Designing an antibody Fv against ferrous iron transport protein A

The target is ferrous iron transport protein A from Verrucomicrobiales, possibly a single domain of it: MPPALADHRDSGNAMTLNQVKAGCDVQIRVLSGPSCDRLRDLGFCEELRIRKISDGRNLICSICGTRMAISRELADQVFVCPVG

The starting Fv, numbered sequentially along each chain, is: VH: EVQLVESGAEVKKPGASVKVSCKASGYNFNEYHMHWVRQAPGQRLEWMGWIIPEQGHTKYSQKFQDRVTITRDTSASTAYMELSSLRSEDTAIYYCARNREFDDDDPSYQVGVVFGYWGQGTLVTVSS VL: QSALTQPASVSGSPGQSITISCTGTSSDIGDINFVSWFQQHPGKAPKLMLYDDSKRASGVSSRFSGSKSGNTASLTISGLQAEDEADYYCSSSILGVDVVFGGGTKLTVL

Modelled complex:
Amino acid sequence: MPPALADHRDSGNAMTLNQVKAGCDVQIRVLSGPSCDRLRDLGFCEELRIRKISDGRNLICSICGTRMAISRELADQVFVCPVG
Amino acid sequence: EVQLVESGAEVKKPGASVKVSCKASGYNFNEYHMHWVRQAPGQRLEWMGWIIPEQGHTKYSQKFQDRVTITRDTSASTAYMELSSLRSEDTAIYYCARNREFDDDDPSYQVGVVFGYWGQGTLVTVSS
Amino acid sequence: QSALTQPASVSGSPGQSITISCTGTSSDIGDINFVSWFQQHPGKAPKLMLYDDSKRASGVSSRFSGSKSGNTASLTISGLQAEDEADYYCSSSILGVDVVFGGGTKLTVL
Repeated sequence: MPPALADHRDSGNAMTLNQVKAGCDVQIRVLSGPSCDRLRDLGFCEELRIRKISDGRNLICSICGTRMAISRELADQVFVCPVG
Repeated sequence: EVQLVESGAEVKKPGASVKVSCKASGYNFNEYHMHWVRQAPGQRLEWMGWIIPEQGHTKYSQKFQDRVTITRDTSASTAYMELSSLRSEDTAIYYCARNREFDDDDPSYQVGVVFGYWGQGTLVTVSS
Repeated sequence: QSALTQPASVSGSPGQSITISCTGTSSDIGDINFVSWFQQHPGKAPKLMLYDDSKRASGVSSRFSGSKSGNTASLTISGLQAEDEADYYCSSSILGVDVVFGGGTKLTVL
């Protein structure tokens, strides 16, 4: 697991899954936005550890052994912190 | 080796409930969804729902959401599926299932659920 | 909830090749939705044969192969053997976590 990488934004409580670099493990802190019920239906929940796989046309992440693709709009509603 | 061992067969009357257990071993129970899938005689497999074991978060198929409850006991590495208000058409074999392992670093990554591991199945018979 | 379409039955003689199709809507099967195939003998749990459209599960004979074109996935079994007689199911993940199955195909080996 790579260490947290520096970027021009603070890596604290304001980071969304869309802002995380691919290959990083993160922990979900809060879901916030108009699509929270849909995000929970997809398996996103507080304290869940997930890995961001790629940033291609869709954001790809790994949740509990399942890889899934979500829109960047949805990813902006998932607030995370780096693990480690 | 990953193993999923389900509870024994059940015979129920219409209107009752049934609770099937699935004990997992050979892996960290909290790292994978546990899914439930059923198969009525001569019919297709039907996905019922999943649970995230560590958080207890669930999603149910629309067909079953009013009657199914999926739970777990993480200290026992065991998932449960309870189906209420049983009808004769609920006669089926009920399976727990888990995704196969993916290599998260695989650059050819593809998405989806791939049931690599299955319980032996629990026959639930609903008869008057 | 949508379902994938498979032929109800197919048959072949030992040594022949057969193909089982699995068709869905564009939202069920496409470039970003991946298909798995399962073999089920009577009284047994399903066994994963193929995943990610064409990858063989561990221990599965190279006689089993898979492909996908448009909204149709295909399972091909070459060098057909008596023990291949079973029910075959396709599945697809819809929207990443929803799972849909085909109706199943009974393969008879004559």

All structures and binding effects described here are computed, not measured.

The first design mutates heavy-chain H to F at position 33, in CDR-H1. The histidine lies against target I63 and C64 and hydrogen-bonds to T66 and the C64 backbone. Predicted binding is greatly improved, and this becomes the baseline. F33 gives up the side-chain hydrogen bonds but keeps the backbone-to-backbone bond with C64, and its ring covers target G43, I63, C64 and T66. This patch appears to reward nonpolar coverage more than polar pairing.

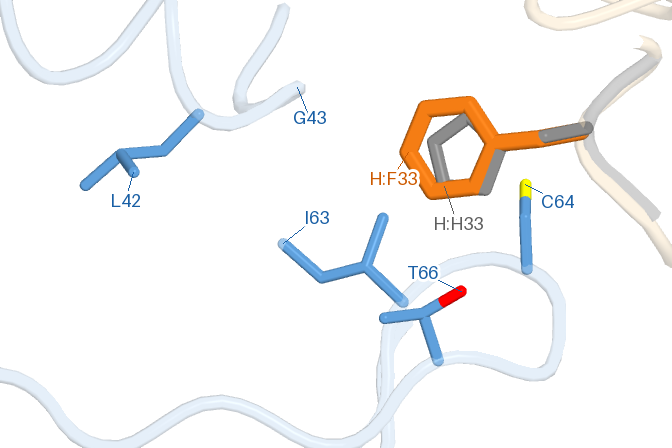
Heavy-chain H to F at position 33, with the old side chain in gray, the new one in orange and target L42, G43, I63, C64 and T66 in blue. Only one of the repeated predictions is pictured each time, with dashes for its possible hydrogen bonds; some don't hold up in repeat predictions, and the text doesn't count them.

Next come two heavy-chain mutations, I to L at position 52 and N to Y at position 99. I52 touches target G43, L48 and C64, while N99 hydrogen-bonds to the target's G65 backbone. The pair is predicted to be strongly deleterious and is dropped. The complex cannot be modelled reliably, so crowding by tyrosine or a poor fit of leucine is only conjecture.

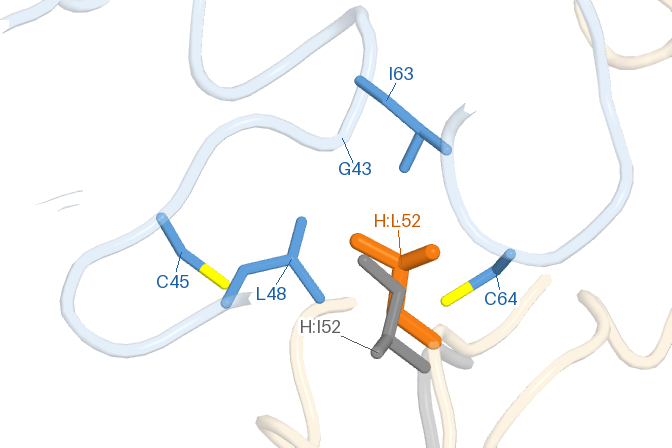
Heavy-chain I to L at position 52, overlaid on the earlier pose near target G43, L48 and C64.

Another design combines heavy-chain N to E at position 99, the partner of target G65, with light-chain V to N at position 97, which rests against target L42. Predicted binding is sharply reduced, again without a dependable structure, and the baseline stays. Both designs that replace N99 suggest its hydrogen bond matters, although each carries a second mutation.

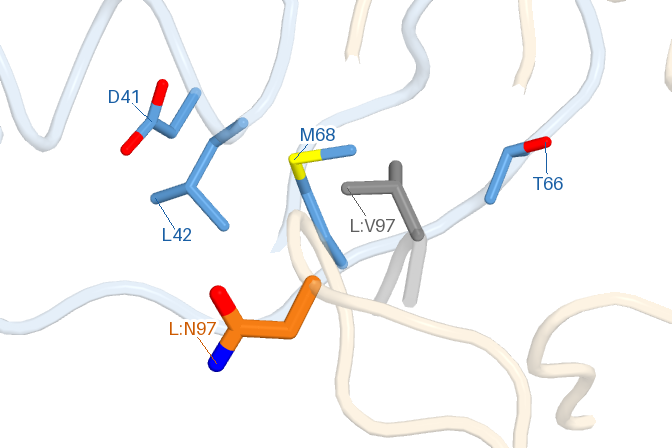
Light-chain V to N at position 97, overlaid on the earlier pose near target D41, L42, T66 and M68.

Three mutations follow together: heavy-chain E to K at position 31, light-chain L to E at position 95 and light-chain V to T at position 97. E31 grazes target C64 and G65, L95 grazes target L42, and V97 sits against that same leucine. The set is predicted to be beneficial, and all three enter the baseline. T97 hydrogen-bonds to the target's D41 backbone and contacts M68, E95 comes near target R38, and K31 remains peripheral. The new bond and the charge pairing are plausible contributors, but their effects cannot be separated.

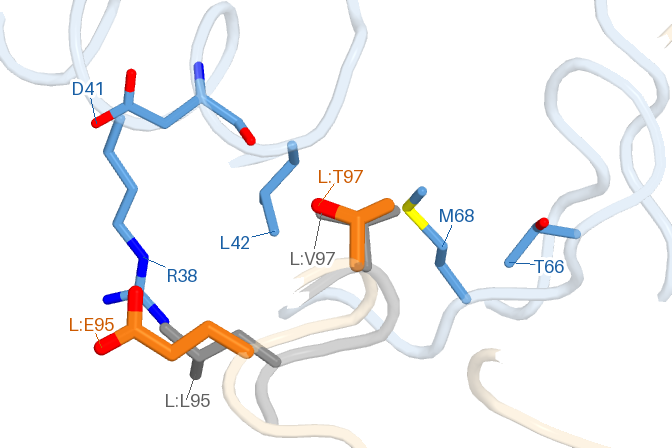
Light-chain V to T at position 97 and L to E at position 95, with target R38, D41, L42 and M68.

In CDR-H3, heavy-chain F to W at position 102 enlarges a ring that leans on target R67. Predicted binding is unchanged, and phenylalanine stays. Tryptophan makes the same contact, so its extra surface seems to go unused.

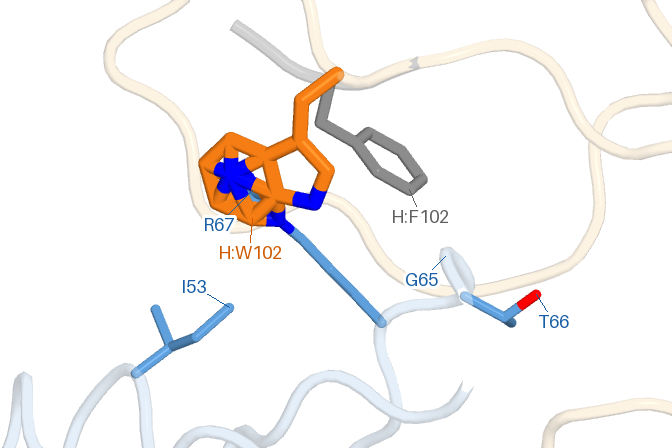
Heavy-chain F to W at position 102, near target I53, G65, T66 and R67.

The next design pairs heavy-chain F to H at position 33 with Y to G at position 109. Here F33 covers target G43, I63, C64, T66 and M68, and Y109 touches target I53 and R67. Predicted binding is reduced, so neither is kept. Histidine's packing shrinks to I63 and C64, and light-chain T97 loses target M68. New backbone hydrogen bonds from heavy-chain D106, P107 and G109 to target R67 evidently do not compensate. The loss fits the earlier preference for F33, though glycine may contribute.

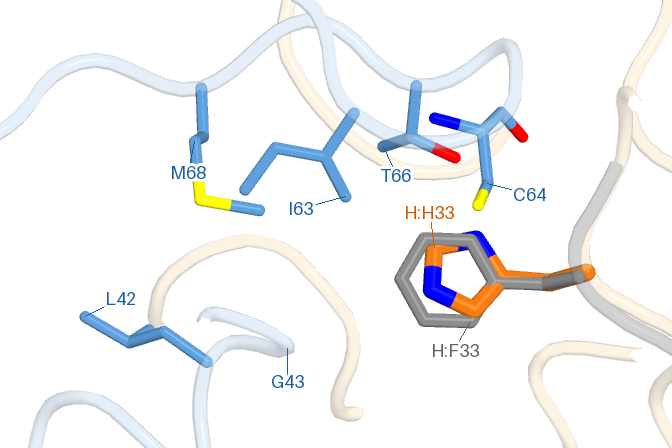
Heavy-chain F to H at position 33, with target G43, I63, C64, T66 and M68.

A further heavy-chain design mutates H to F at position 57, F to W at position 102 and Y to N at position 109. H57 hydrogen-bonds to the target's R40 backbone and touches R40, G43 and C45. F102 and Y109 both meet target R67, with Y109 also reaching I53. The combination is predicted to be strongly deleterious and is discarded. F57 loses the hydrogen bond and G43, W102 keeps R67, and N109 only brushes target S54 and I60. Since W102 alone is neutral, suspicion falls on positions 57 and 109.

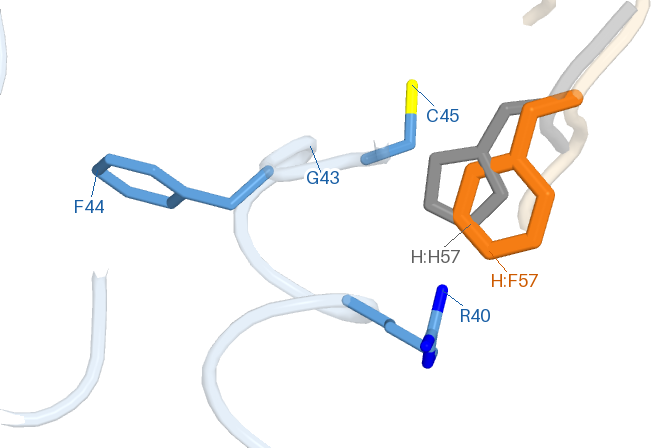
Heavy-chain H to F at position 57, beside target R40, G43, F44 and C45.

Heavy-chain Q to W at position 55 replaces a CDR-H2 residue that contacts target C45 and L48. The mutation is predicted to be deleterious, and glutamine is retained. Tryptophan keeps L48 but trades C45 for E47. A bulky ring may suit this partly acidic edge less well than a flexible amide.

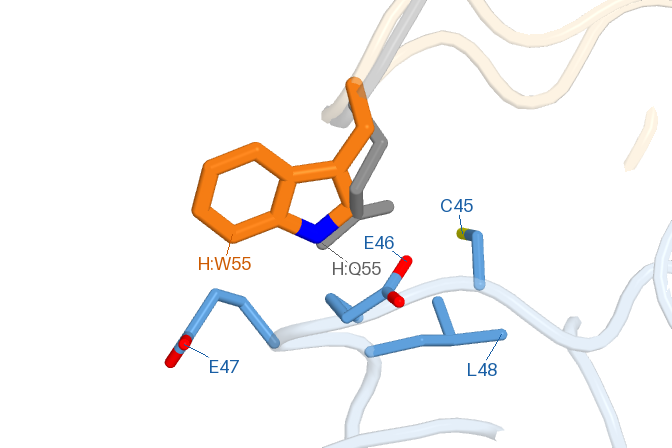
Heavy-chain Q to W at position 55, beside target C45, E46, E47 and L48.

Heavy-chain Q to E at position 110 places a negative charge on a residue in faint contact with target R67. The predicted effect is neutral, leaving the baseline as it is. Neighboring Y109 picks up target S54, but glutamate forms no salt bridge, probably because it is too far from the arginine.

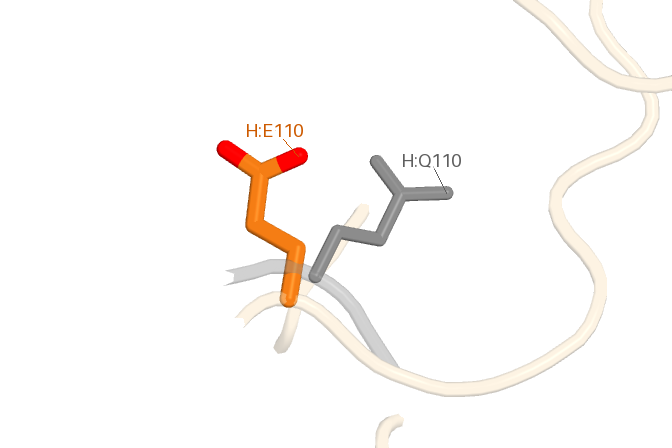
Heavy-chain Q to E at position 110, with no target residue close enough to be drawn.

The next pair is heavy-chain I to V at position 52 and Y to N at position 109. I52 touches target G43, L48 and C64, and Y109 touches target I53 and R67. Predicted binding is improved, and both mutations join the baseline. V52 retains only C64, N109 retains only R67, and light-chain T97 loses its packing against target M68. However, heavy-chain K31 gains a backbone-to-backbone hydrogen bond with target G65. Smaller side chains may let the loops settle better, though neither is tested alone. That N109 is tolerated here also points toward F57 as the likelier cause of the earlier three-mutation loss.

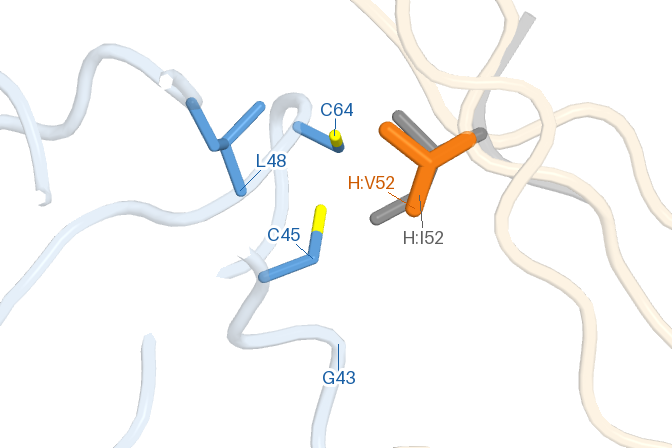
Heavy-chain I to V at position 52, near target G43, C45, L48 and C64.

Heavy-chain F to A at position 33 removes the ring that spans target G43, I63, C64, T66 and M68. Predicted binding is greatly reduced, and F33 stays. Alanine keeps only the backbone bond to C64, and the bond between heavy-chain K31 and target G65 disappears. The ring probably both fills this site and steadies CDR-H1.

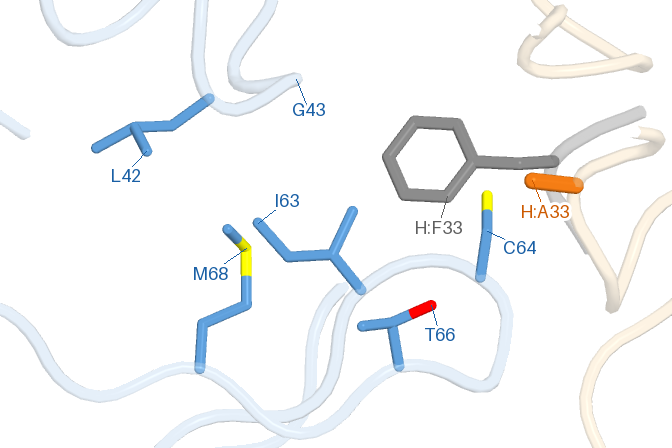
Heavy-chain F to A at position 33, with target G43, I63, C64, T66 and M68.

Heavy-chain F to Y at position 102 adds a hydroxyl to a ring that now touches target S62, G65, T66 and R67. This is predicted to be neutral and is not adopted. Tyrosine gains a hydrogen bond to the R67 backbone but loses S62 and G65, while heavy-chain V111 picks up target I60. The gains and losses appear to cancel.

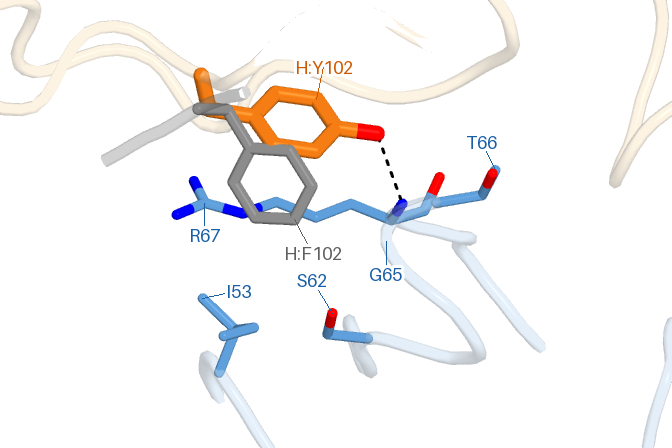
Heavy-chain F to Y at position 102, near target S62, G65, T66 and R67.

Another design combines heavy-chain V to I at position 111 with light-chain G to Y at position 96 and T to V at position 97. V111 contacts target R67 and M68. G96 is marginally in reach of target L42 and T66, as T97 is of D41, L42 and M68. Predicted binding is unchanged, and the baseline stands. Y96 meets target M68 and A69 and hydrogen-bonds to the A69 backbone, V97 contacts target L42, and heavy-chain D104 gains packing against target R51, while I111 loses M68. The contacts do not explain why these additions bring no benefit.

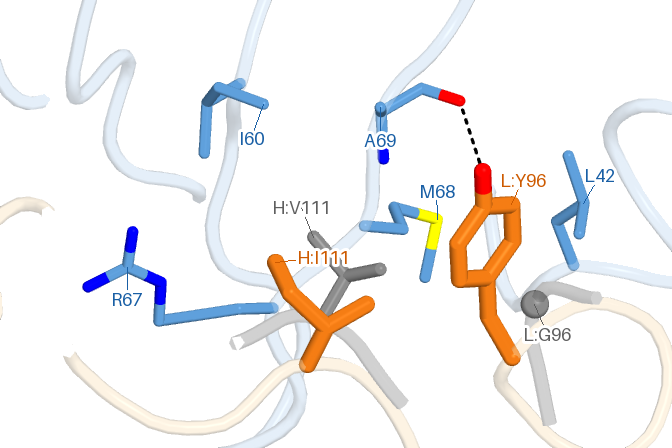
Light-chain G to Y at position 96 and heavy-chain V to I at position 111, with target L42, I60, R67, M68 and A69.

Heavy-chain F to I at position 33 puts a branched aliphatic group in place of the ring over target G43, I63, C64, T66 and M68. It is predicted to be strongly deleterious and is set aside. The binder shifts, and I33 holds no stable contact. Heavy-chain K31 loses its bond to target G65, V52 leaves target C64, and D104 loses its salt bridge to target R51. Hydrophobicity alone seems insufficient, and the flat aromatic shape likely matters.

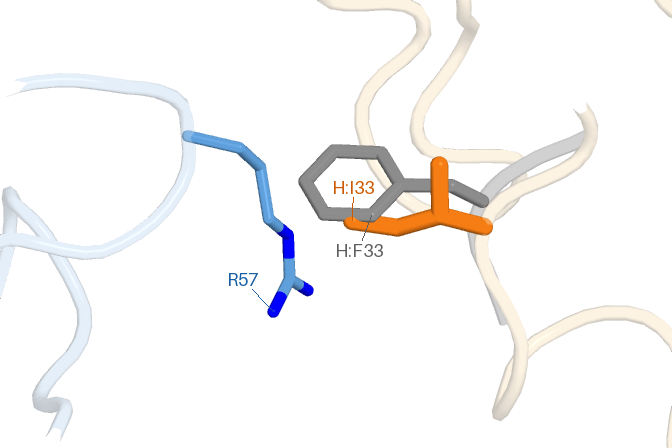
Heavy-chain F to I at position 33, with the old binder overlaid on the new pose and target R57 drawn.

Heavy-chain Y to L at position 32 comes with D to Y at position 104. Y32 rests on target G65, and D104 forms a salt bridge with target R51 and touches I53. Predicted binding is reduced, so both are left out. L32 only skims target C64 and G65, and Y104 contacts R51 without pairing with its charge. The K31 bond to target G65 and the N109 contact with target R67 also go, despite new hydrogen bonds from heavy-chain N99 to target T66 and S108 to target R67. Either mutation could account for the decline.

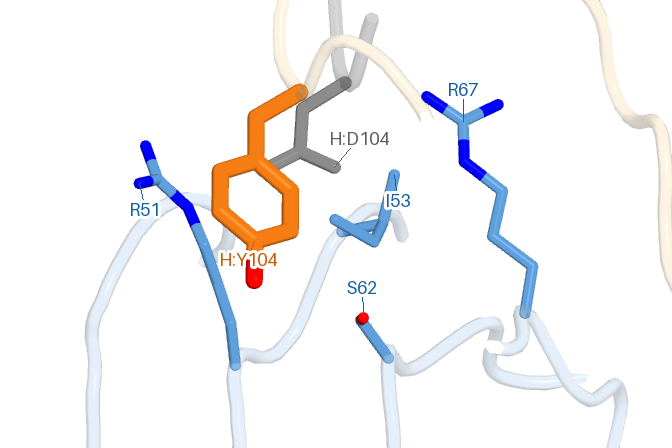
Heavy-chain D to Y at position 104, near target R51, I53, S62 and R67.

The next design mutates heavy-chain Y to E at position 32 and H to R at position 57. Y32 covers target G65, while H57 bonds to the target's R40 backbone and touches R40, G43 and C45. Predicted binding is severely reduced, and the baseline is kept. No trustworthy structure emerges. Losing the tyrosine ring or placing arginine beside target R40 could each be costly, but neither explanation can be checked.

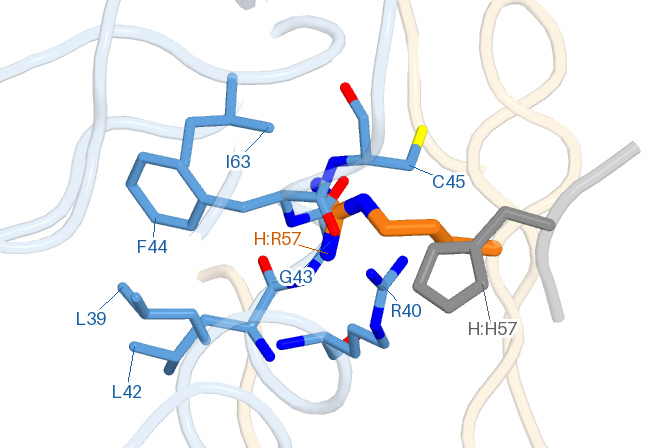
Heavy-chain H to R at position 57, overlaid on the earlier pose near target R40, G43 and C45.

The best design overall carries heavy-chain K31, F33, V52 and N109 with light-chain E95 and T97. Its predicted binding is greatly improved over the start, and its confidently modelled interface includes a salt bridge from light-chain E95 to target R38.

Its sequence is: VH: EVQLVESGAEVKKPGASVKVSCKASGYNFNKYFMHWVRQAPGQRLEWMGWIVPEQGHTKYSQKFQDRVTITRDTSASTAYMELSSLRSEDTAIYYCARNREFDDDDPSNQVGVVFGYWGQGTLVTVSS VL: QSALTQPASVSGSPGQSITISCTGTSSDIGDINFVSWFQQHPGKAPKLMLYDDSKRASGVSSRFSGSKSGNTASLTISGLQAEDEADYYCSSSIEGTDVVFGGGTKLTVL

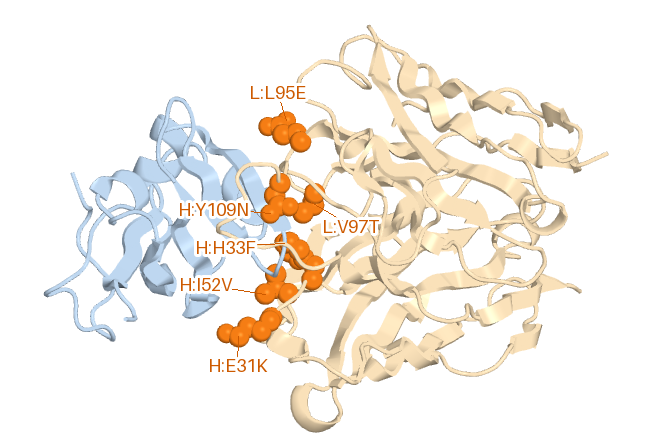
The final complex, with the target in pale blue, the binder in pale orange and side chains that differ from the start as orange spheres.

The predictions most clearly favor phenylalanine at heavy-chain 33, covering target G43, I63, C64, T66 and M68, over histidine, alanine or isoleucine. They also favor hydrogen bonds to the target's backbone, made by heavy-chain K31 and N99 at G65, F33 at C64, H57 at R40 and G112 at R67. Replacing Y32, H57 or N99 looks risky, although the evidence comes only from combined mutations. Heavy-chain W50, against target L42 and G43, is untested.

Around this core, the predictions favor the smaller V52 and N109 as a pair, and glutamine over tryptophan at heavy-chain 55. Heavy-chain 102 accepts any of the three aromatics tried against target R67. Acidic residues appear useful where they can reach an arginine, as heavy-chain D104 does with target R51 and light-chain E95 with target R38, while a more distant charge or added bulk at the rim brings no predicted gain.